Side-chain swaps in a nanobody against a Nocardia HIT domain-containing protein

Target, a HIT domain-containing protein from Nocardia: MSPVVHAGDLVLVTHRPADGEWARPGYLFVEPRRHVATLDLLDDAEMVAFARAVRSSMSVLRRVLEPAHVFTFVAGLSVAGVHLHQHIFTRPAGTARDVAWHDADFPGAPRIPASELDALCAELAAVWSADQ

Starting nanobody (numbered sequentially, not by an antibody scheme): QVQLQESGGGLVQPGGSLRLSCAASGFTVSDYNMYWVRQAPEKGLEWVSTIRKKDDDTYYKDSVKGRFTVSRDNAKNTLYLQMNSLKPEDAAQYYCATLRGYNRGTMYRGQGTQVTVSS

Co-folded model of the target and the binder:
């Protein structure tokens, strides 16, 4: 169950769900509402909405969590059942230099109790709305 | 030692008002983003409001927007939540909170104060 941060007409923004008792704060997904597998299949209106959602995702993460870095990527897998989604996630200050940039689950990565995730996502959503 | 102590809860009728206080010690409230969160029995923790450090921008959960006002008195190192037009759905244990360092991953909060809304 992925908490919703923003529900647009063409795009949806969610937070990575908790895993058992814990959640990794500051990991968002941007996806189109239409079922497409890859970025090059988006139409112009979808591409604009998608890009703006990525920008807003990075902005609200910076404002709420104050990370050292925000990273983002799309894995361009075109297989049955895969839906396009952009990963947008935070790197806290003080992370060891040998941690790979895409590794959000490294030993010692930040976590919050699962019971606090919905509160974080509601705050992200409110900051998102105020920035519009 | 960082401490947060909430007060001002009580029993109120629907439509009534309460003002919650959160006295902080061991840190300066204006240096941190401060939050009000609440928890009703057998429910998860719910975010209510944020007041941001430095610029004092405020944010509210949609269901309380226009009814609740968060504020800060820096001279008293105290956070407030003015709650107007209270509804039964607002009944909960209310906590003020801050996140002490992103790497810790846990909200630091007080013991809370109970708000009960009944006719």
């Amino acid at each position: 169950m992925s908490p919703v941060v923003h529900a647009g007409d063409l795009v949806l923004v969610t937070h990575r769900p908790a895993d058992g008792e814990w959640a990794r704060p500051g990991y968002l997904f941007v996806e189109p509402r239409r079922h497409v597998a890859t970025l090059d299949l988006l139409d112009d209106a979808e591409m604009v909405a998608f890009a703006r959602a990525v920008r807003s995702s990075m902005s609200v993460l910076r404002r709420v969590l104050e990370p050292a870095h925000v990273f983002t990527f799309v894995a361009g897998l075109s297989v049955a059942g895969v839906h396009l989604h952009q990963h947008i996630f935070t790197r806290p200050a003080g992370t060891a230099r040998d941690v790979a940039w895409h590794d959000a689950d490294f030993p010692g990565a930040p976590r919050i109790p699962a019971s606090e995730l919905d509160a974080l996502c509601a705050e992200l959503a409110a900051v998102w709305s105020a920035d519009q | 030692q960082v401490q947060l102590q909430e007060s001002g809860g009580g029993l109120v009728q629907p439509g009534g008002s309460l003002r919650l206080s959160c006295a902080a010690s061991g840190f300066t409230v204006s240096d941190y983003n401060m939050y009000w969160v609440r928890q009703a029995p057998e429910k998860g923790l719910e975010w209510v409001s944020t007041i941001r450090k430095k610029d004092d921008d405020t944010y509210y959960k949609d269901s309380v927007k226009g009814r609740f006002t968060v504020s800060r008195d820096n001279a008293k190192n105290t956070l407030y939540l003015q709650m107007n037009s209270l509804k039964p759905e607002d009944a909960a244990q209310y906590y003020c909170a801050t996140l002490r360092g992103y790497n810790r991953g846990t909200m630091y909060r007080g013991q809370g104060t109970q708000v009960t809304v009944s006719s």

Every structure and binding outcome described here was computed, and none was measured.

1. The first design made the swap R52N in CDR2 of the nanobody. R52 had formed a salt bridge with target E66 and lain against target R63, hydrogen bonding to its backbone despite their like charges. Predicted binding was weaker, so the starting sequence remained the current lead. The variant could not be placed reliably on the target, but a short, polar asparagine probably covered too little of this surface.

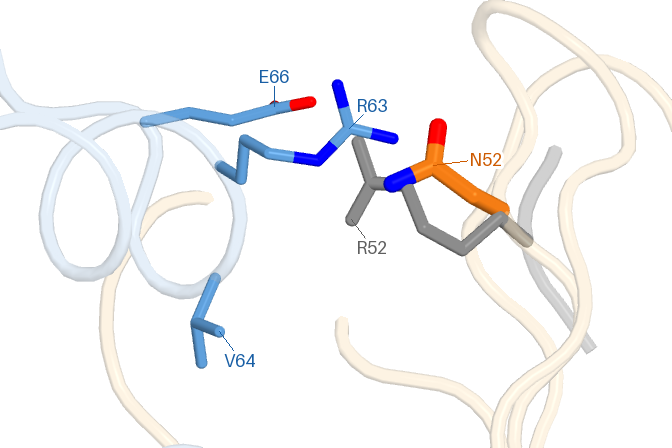
R52N beside target R63, V64 and E66, with the old side chain in gray, the new one in orange and target residues in blue. Each close-up shows one of several predicted models, with close polar atoms joined by dashes; the text counts only contacts that most of the models share.

2. N103E changed a CDR3 residue that only grazed target P92, A93 and P110. The swap was predicted to impair binding and was dropped. No dependable model of the complex emerged. One possibility is that a negative charge was poorly accommodated beside these nonpolar residues.

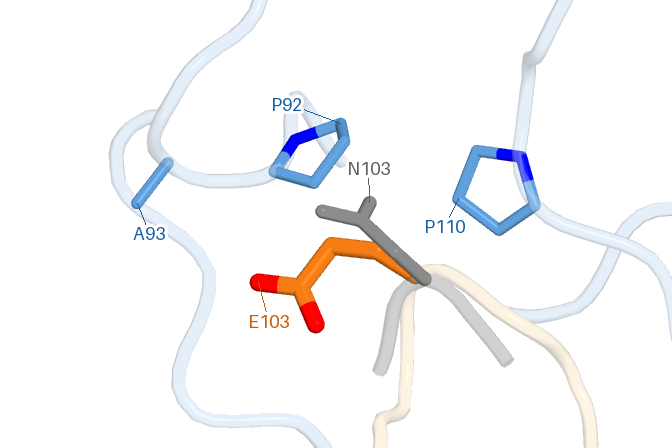
N103E near target P92, A93 and P110.

3. T50K put lysine in place of a CDR2 threonine that hydrogen bonded to target E123. This design was predicted to bind worse than the current lead, and its binding geometry was uncertain. Lysine complements glutamate in charge, but it may have been too long for a spot where threonine already reached its partner.

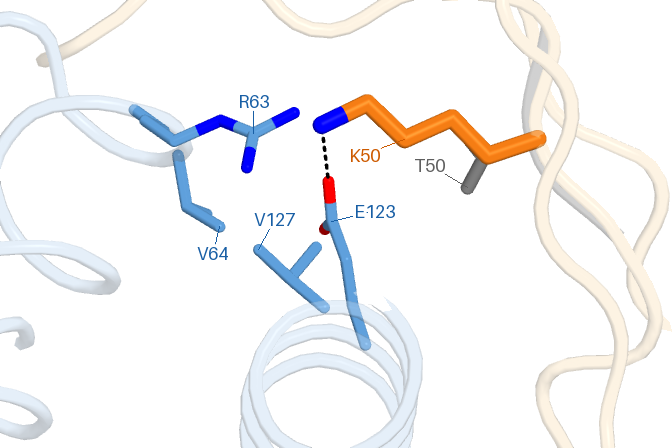
T50K with target R63, V64, E123 and V127.

4. Next came Y102H in CDR3. The tyrosine had rested against target L65, P92 and P110, with hydrogen bonds to target T90 and the backbone of P25. The swap was computed to be unfavorable and was not kept. With no trustworthy pose to inspect, a tentative reading is that the more polar histidine ring suited this proline-rich patch poorly.

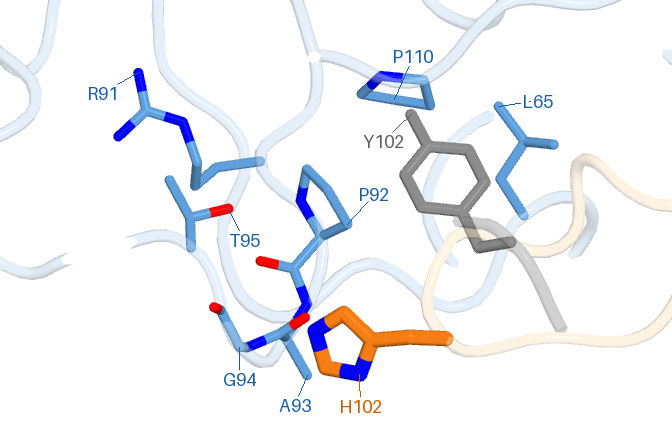
Y102H, with the variant laid onto the earlier design's pose, near target L65, P92, G94 and P110.

5. L99R replaced a CDR3 leucine that had no consistent contact with the target. Predicted binding was much stronger, and this design became the current lead. R99 formed a salt bridge with target E123, and binder Y35 gained a hydrogen bond to the same glutamate. Meanwhile binder D55 lost its salt bridge to target R63, and binder Y102 lost its contacts with target L65 and T90. Bringing a long, positive side chain within reach of the acidic E123 apparently outweighed those losses.

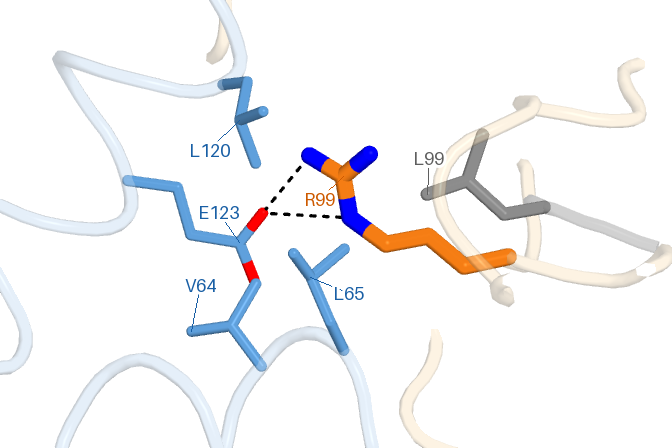
L99R among target V64, L65, L120 and E123.

6. Y59H altered a CDR2 tyrosine that hydrogen bonded to target R63 and lay across A126, V127 and A130 on a target helix. The design was predicted to bind worse than the current lead. H59 retained only the V127 contact, and binder T50 lost its hydrogen bond to target E123, although binder L45 and N103 gained hydrogen bonds to the target backbone at S115 and R111, respectively. The smaller ring likely could not both cover the helix and reach R63.

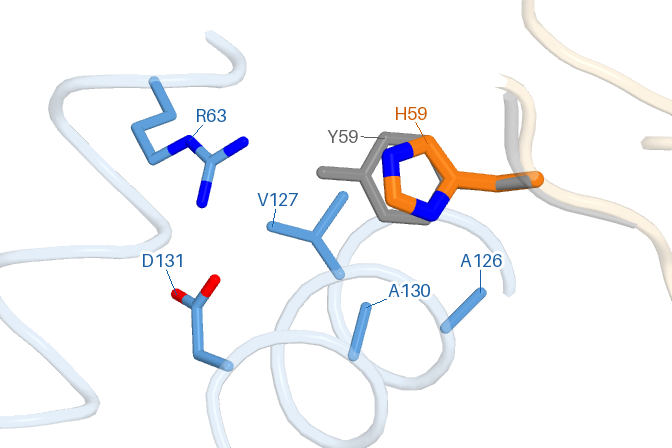
Y59H with target R63, A126, V127, A130 and D131.

7. R99T exchanged the arginine that paired with target E123 for a threonine. Predicted binding was much weaker, so R99 stayed. The complex could not be modelled with confidence, but the result fit the idea that this position needed length and positive charge, a combination neither threonine nor leucine offers.

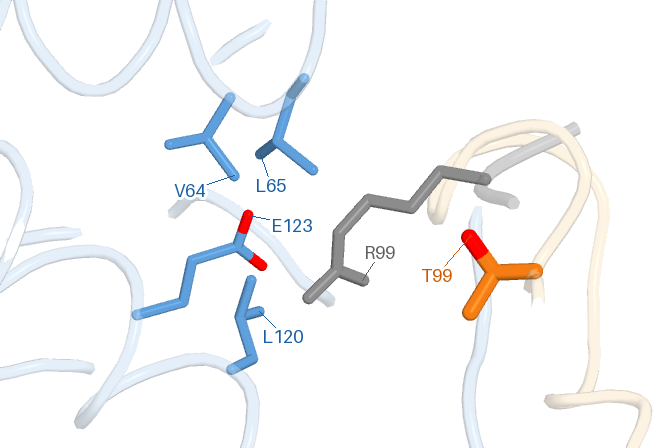
R99T among target V64, L65, L120 and E123.

8. R52F returned to the CDR2 arginine, which in the current lead still sat against the like-charged target R63 and hydrogen bonded to its backbone. The swap was predicted to improve binding greatly and was carried forward. F52 packed against target R63, V64 and V127, binder D55 regained its salt bridge with R63, and binder T50 settled against target E123. Phenylalanine plausibly relieved charge repulsion while covering a nonpolar patch. Asparagine had also removed the charge, albeit in the starting sequence, which suggests that the ring itself mattered.

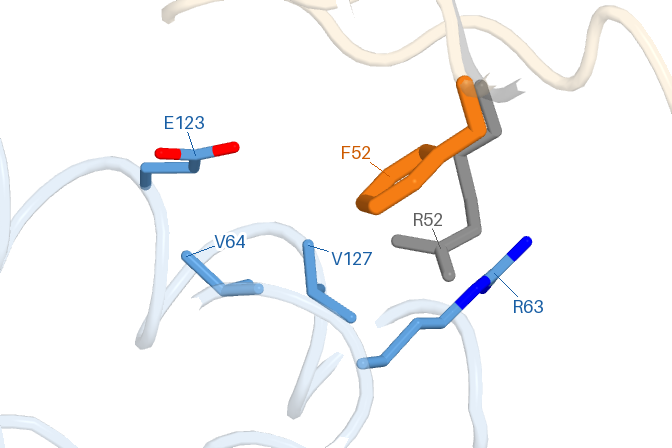
R52F beside target R63, V64, E123 and V127.

9. Y59W enlarged the ring of the tyrosine that hydrogen bonded to target R63 and contacted R63, V127 and A130. This was computed to be unfavorable, and the tyrosine was retained. W59 lay on target A126, V127 and A130 but no longer engaged R63. Histidine had lost that link too, so tyrosine's advantage probably came from a hydroxyl that reached the arginine while the ring covered the helix.

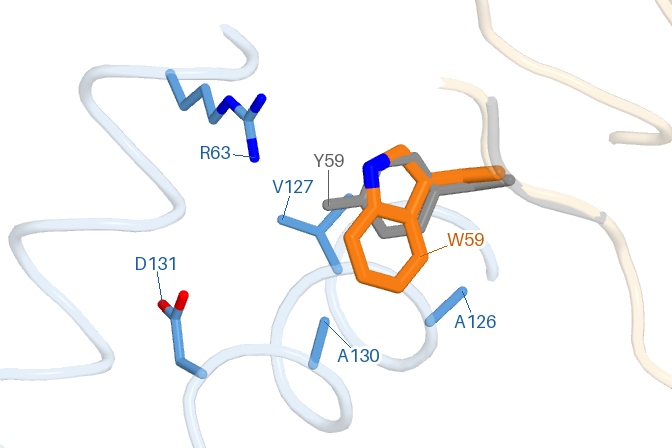
Y59W with target R63, A126, V127, A130 and D131.

10. In CDR1, N33H replaced an asparagine that lightly brushed target R63, V64 and E66. Predicted binding was about the same, and the current lead stood. H33 packed against V64 and E66 and hydrogen bonded to E66 and the R63 backbone. These added contacts brought no evident benefit, perhaps because the new hydrogen bonds merely replaced ones made with water.

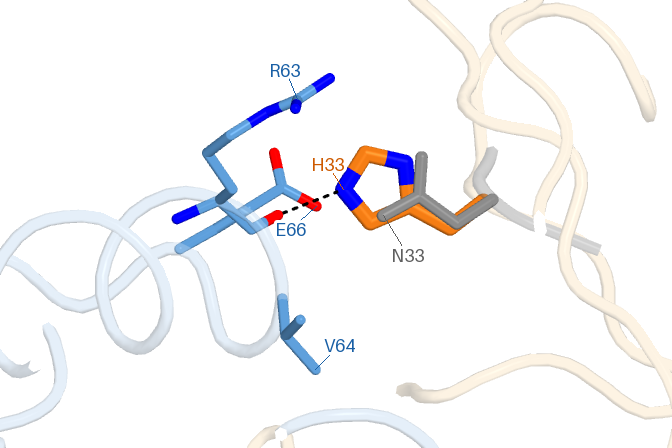
N33H near target R63, V64 and E66.

11. This design combined Y35R in CDR1 with T106R in CDR3. Y35 had leaned on target E123 and hydrogen bonded to it, while T106 scarcely reached target R111 and I112. The pair was predicted to bind better, and both swaps entered the current lead. R35 stayed against E123, forming a salt bridge with it and a hydrogen bond to the backbone of target V64, and R106 lay along target I112 and P113. Binder N33 gained a hydrogen bond to target E66, while binder T50 lost its packing against E123. Either the extra charge pairing or the wider contact surface could have helped, and neither swap was tested alone.

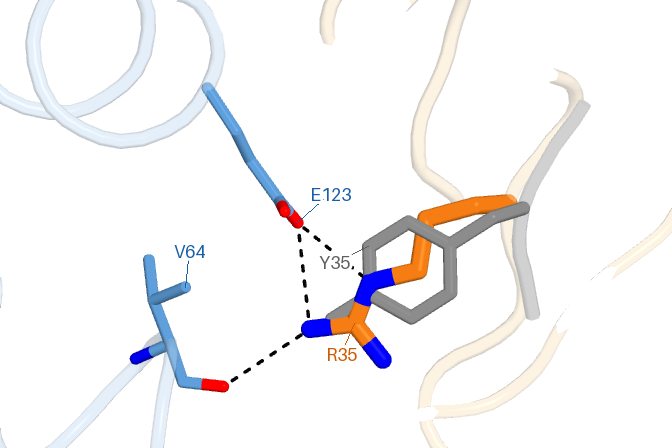
Y35R with target V64 and E123.

12. D55S and R106N were made together. Binder D55 had formed a salt bridge with target R63, and R106 had rested on target I112 and P113. Predicted binding was essentially unchanged, and neither swap was adopted. S55 made only glancing contact with R63, as did N106 with target R111, I112 and E116, while binder L45 picked up contact with E116. The lost interactions seemed dispensable, possibly because binder D57 could still pair with R63 and the L45 contact offered some compensation.

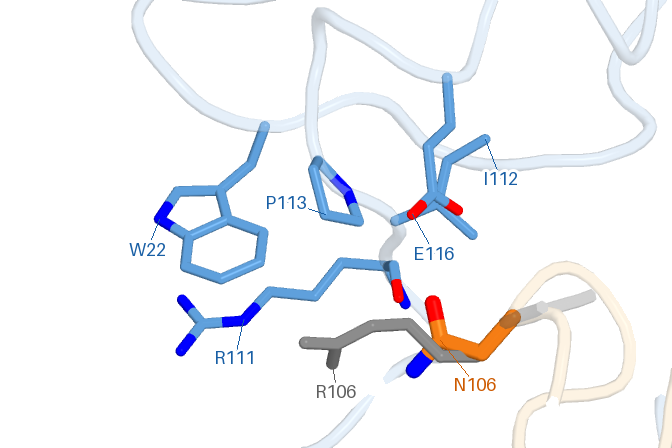
R106N near target W22, R111, I112, P113 and E116.

13. Y102G removed the CDR3 ring that by now lay against target P92, G94 and P110. The swap was computed to be roughly neutral, and the current lead kept its tyrosine. G102 only skimmed target L65 and E66, and binder N103 lost its contact with target P110. The ring therefore appeared unnecessary in this background. The contacts did not explain why glycine was tolerated when histidine had not been, though histidine was tested before the other swaps were in place.

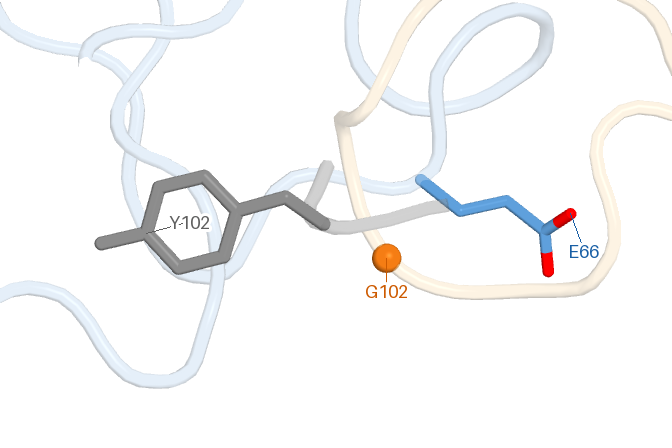
Y102G, with the old binder laid onto the new pose, near target E66.

14. T50K was paired with R104Y in CDR3. T50 had hydrogen bonded to target E123, and R104 had rested against target E66. The design was predicted to bind much worse and was set aside. Yet K50 formed a salt bridge with E123 and a hydrogen bond to the backbone of target R63, while Y104 contacted target P25, L65, P67, P92 and P110 and hydrogen bonded to T90. Binder N103 lost its contact with P110, which hardly explained so large a drop. Lysine had been unfavorable on its own and may here have crowded binder R35 and R99 with more positive charge, but R104Y could also have been responsible.

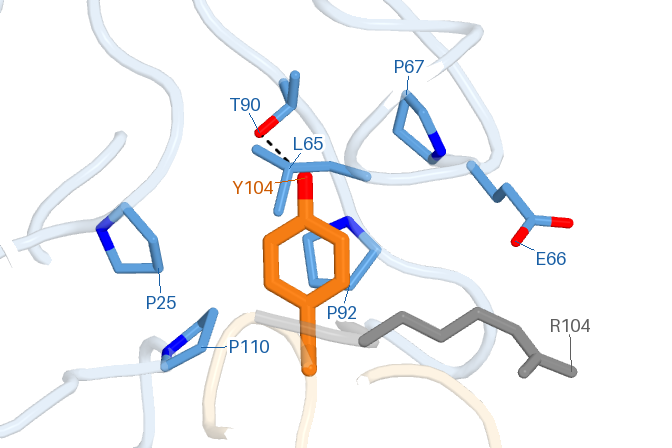
R104Y among target P25, L65, E66, P67, T90, P92 and P110.

15. R35F replaced the arginine that formed a salt bridge with target E123 and a hydrogen bond to the backbone of target V64. Predicted binding barely changed, and R35 was kept. F35 had no persistent target contact, though binder T50 again packed against E123. With binder R99 already paired to that glutamate, a second salt bridge was probably redundant, which left the source of the gain in design 11 unresolved.

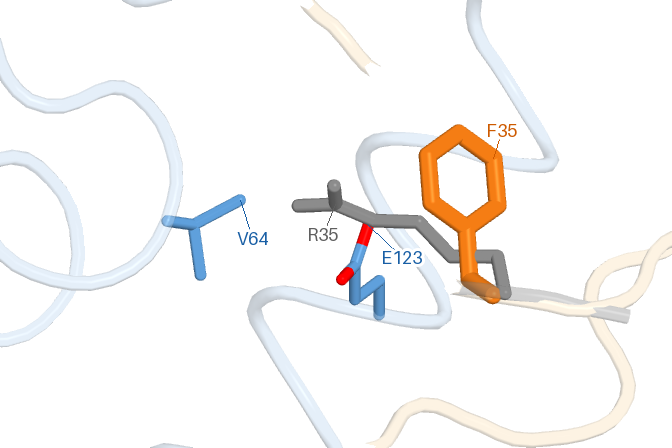
R35F with target V64 and E123.

The best overall was design 11, which carried Y35R, R52F, L99R and T106R and was predicted to bind much better than the starting nanobody.

Its sequence: QVQLQESGGGLVQPGGSLRLSCAASGFTVSDYNMRWVRQAPEKGLEWVSTIFKKDDDTYYKDSVKGRFTVSRDNAKNTLYLQMNSLKPEDAAQYYCATRRGYNRGRMYRGQGTQVTVSS

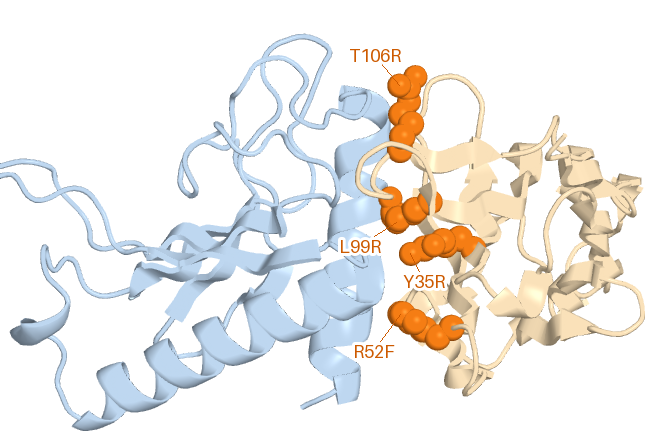
The whole final complex, with the target in pale blue, the binder in pale orange and the side chains that differ from the start as orange spheres.

Against this target, the predictions most clearly favored a long, positive side chain at binder position 99, where arginine paired with target E123, and a nonpolar ring at 52, where phenylalanine lay on target R63 and V127. They also favored tyrosine at binder 59, linking target R63 to the helix around V127, and a small hydrogen-bonding threonine at 50. Binder W47 on that same helix, the K53 and D57 salt bridges to target E66 and R63, and the M107 backbone bond to target E116 also belonged to the modelled interface, but were never varied.

Binder positions 33, 35, 55 and 106 appeared more forgiving, and 102 tolerated glycine in the final background. The predictions argued against lysine at 50, asparagine or arginine at 52, histidine or tryptophan at 59, and leucine or threonine at 99, as well as histidine at 102 and glutamate at 103 in the starting sequence. Matching charge and shape around target E123 and R63 seemed to do more for predicted binding than simply adding contacts.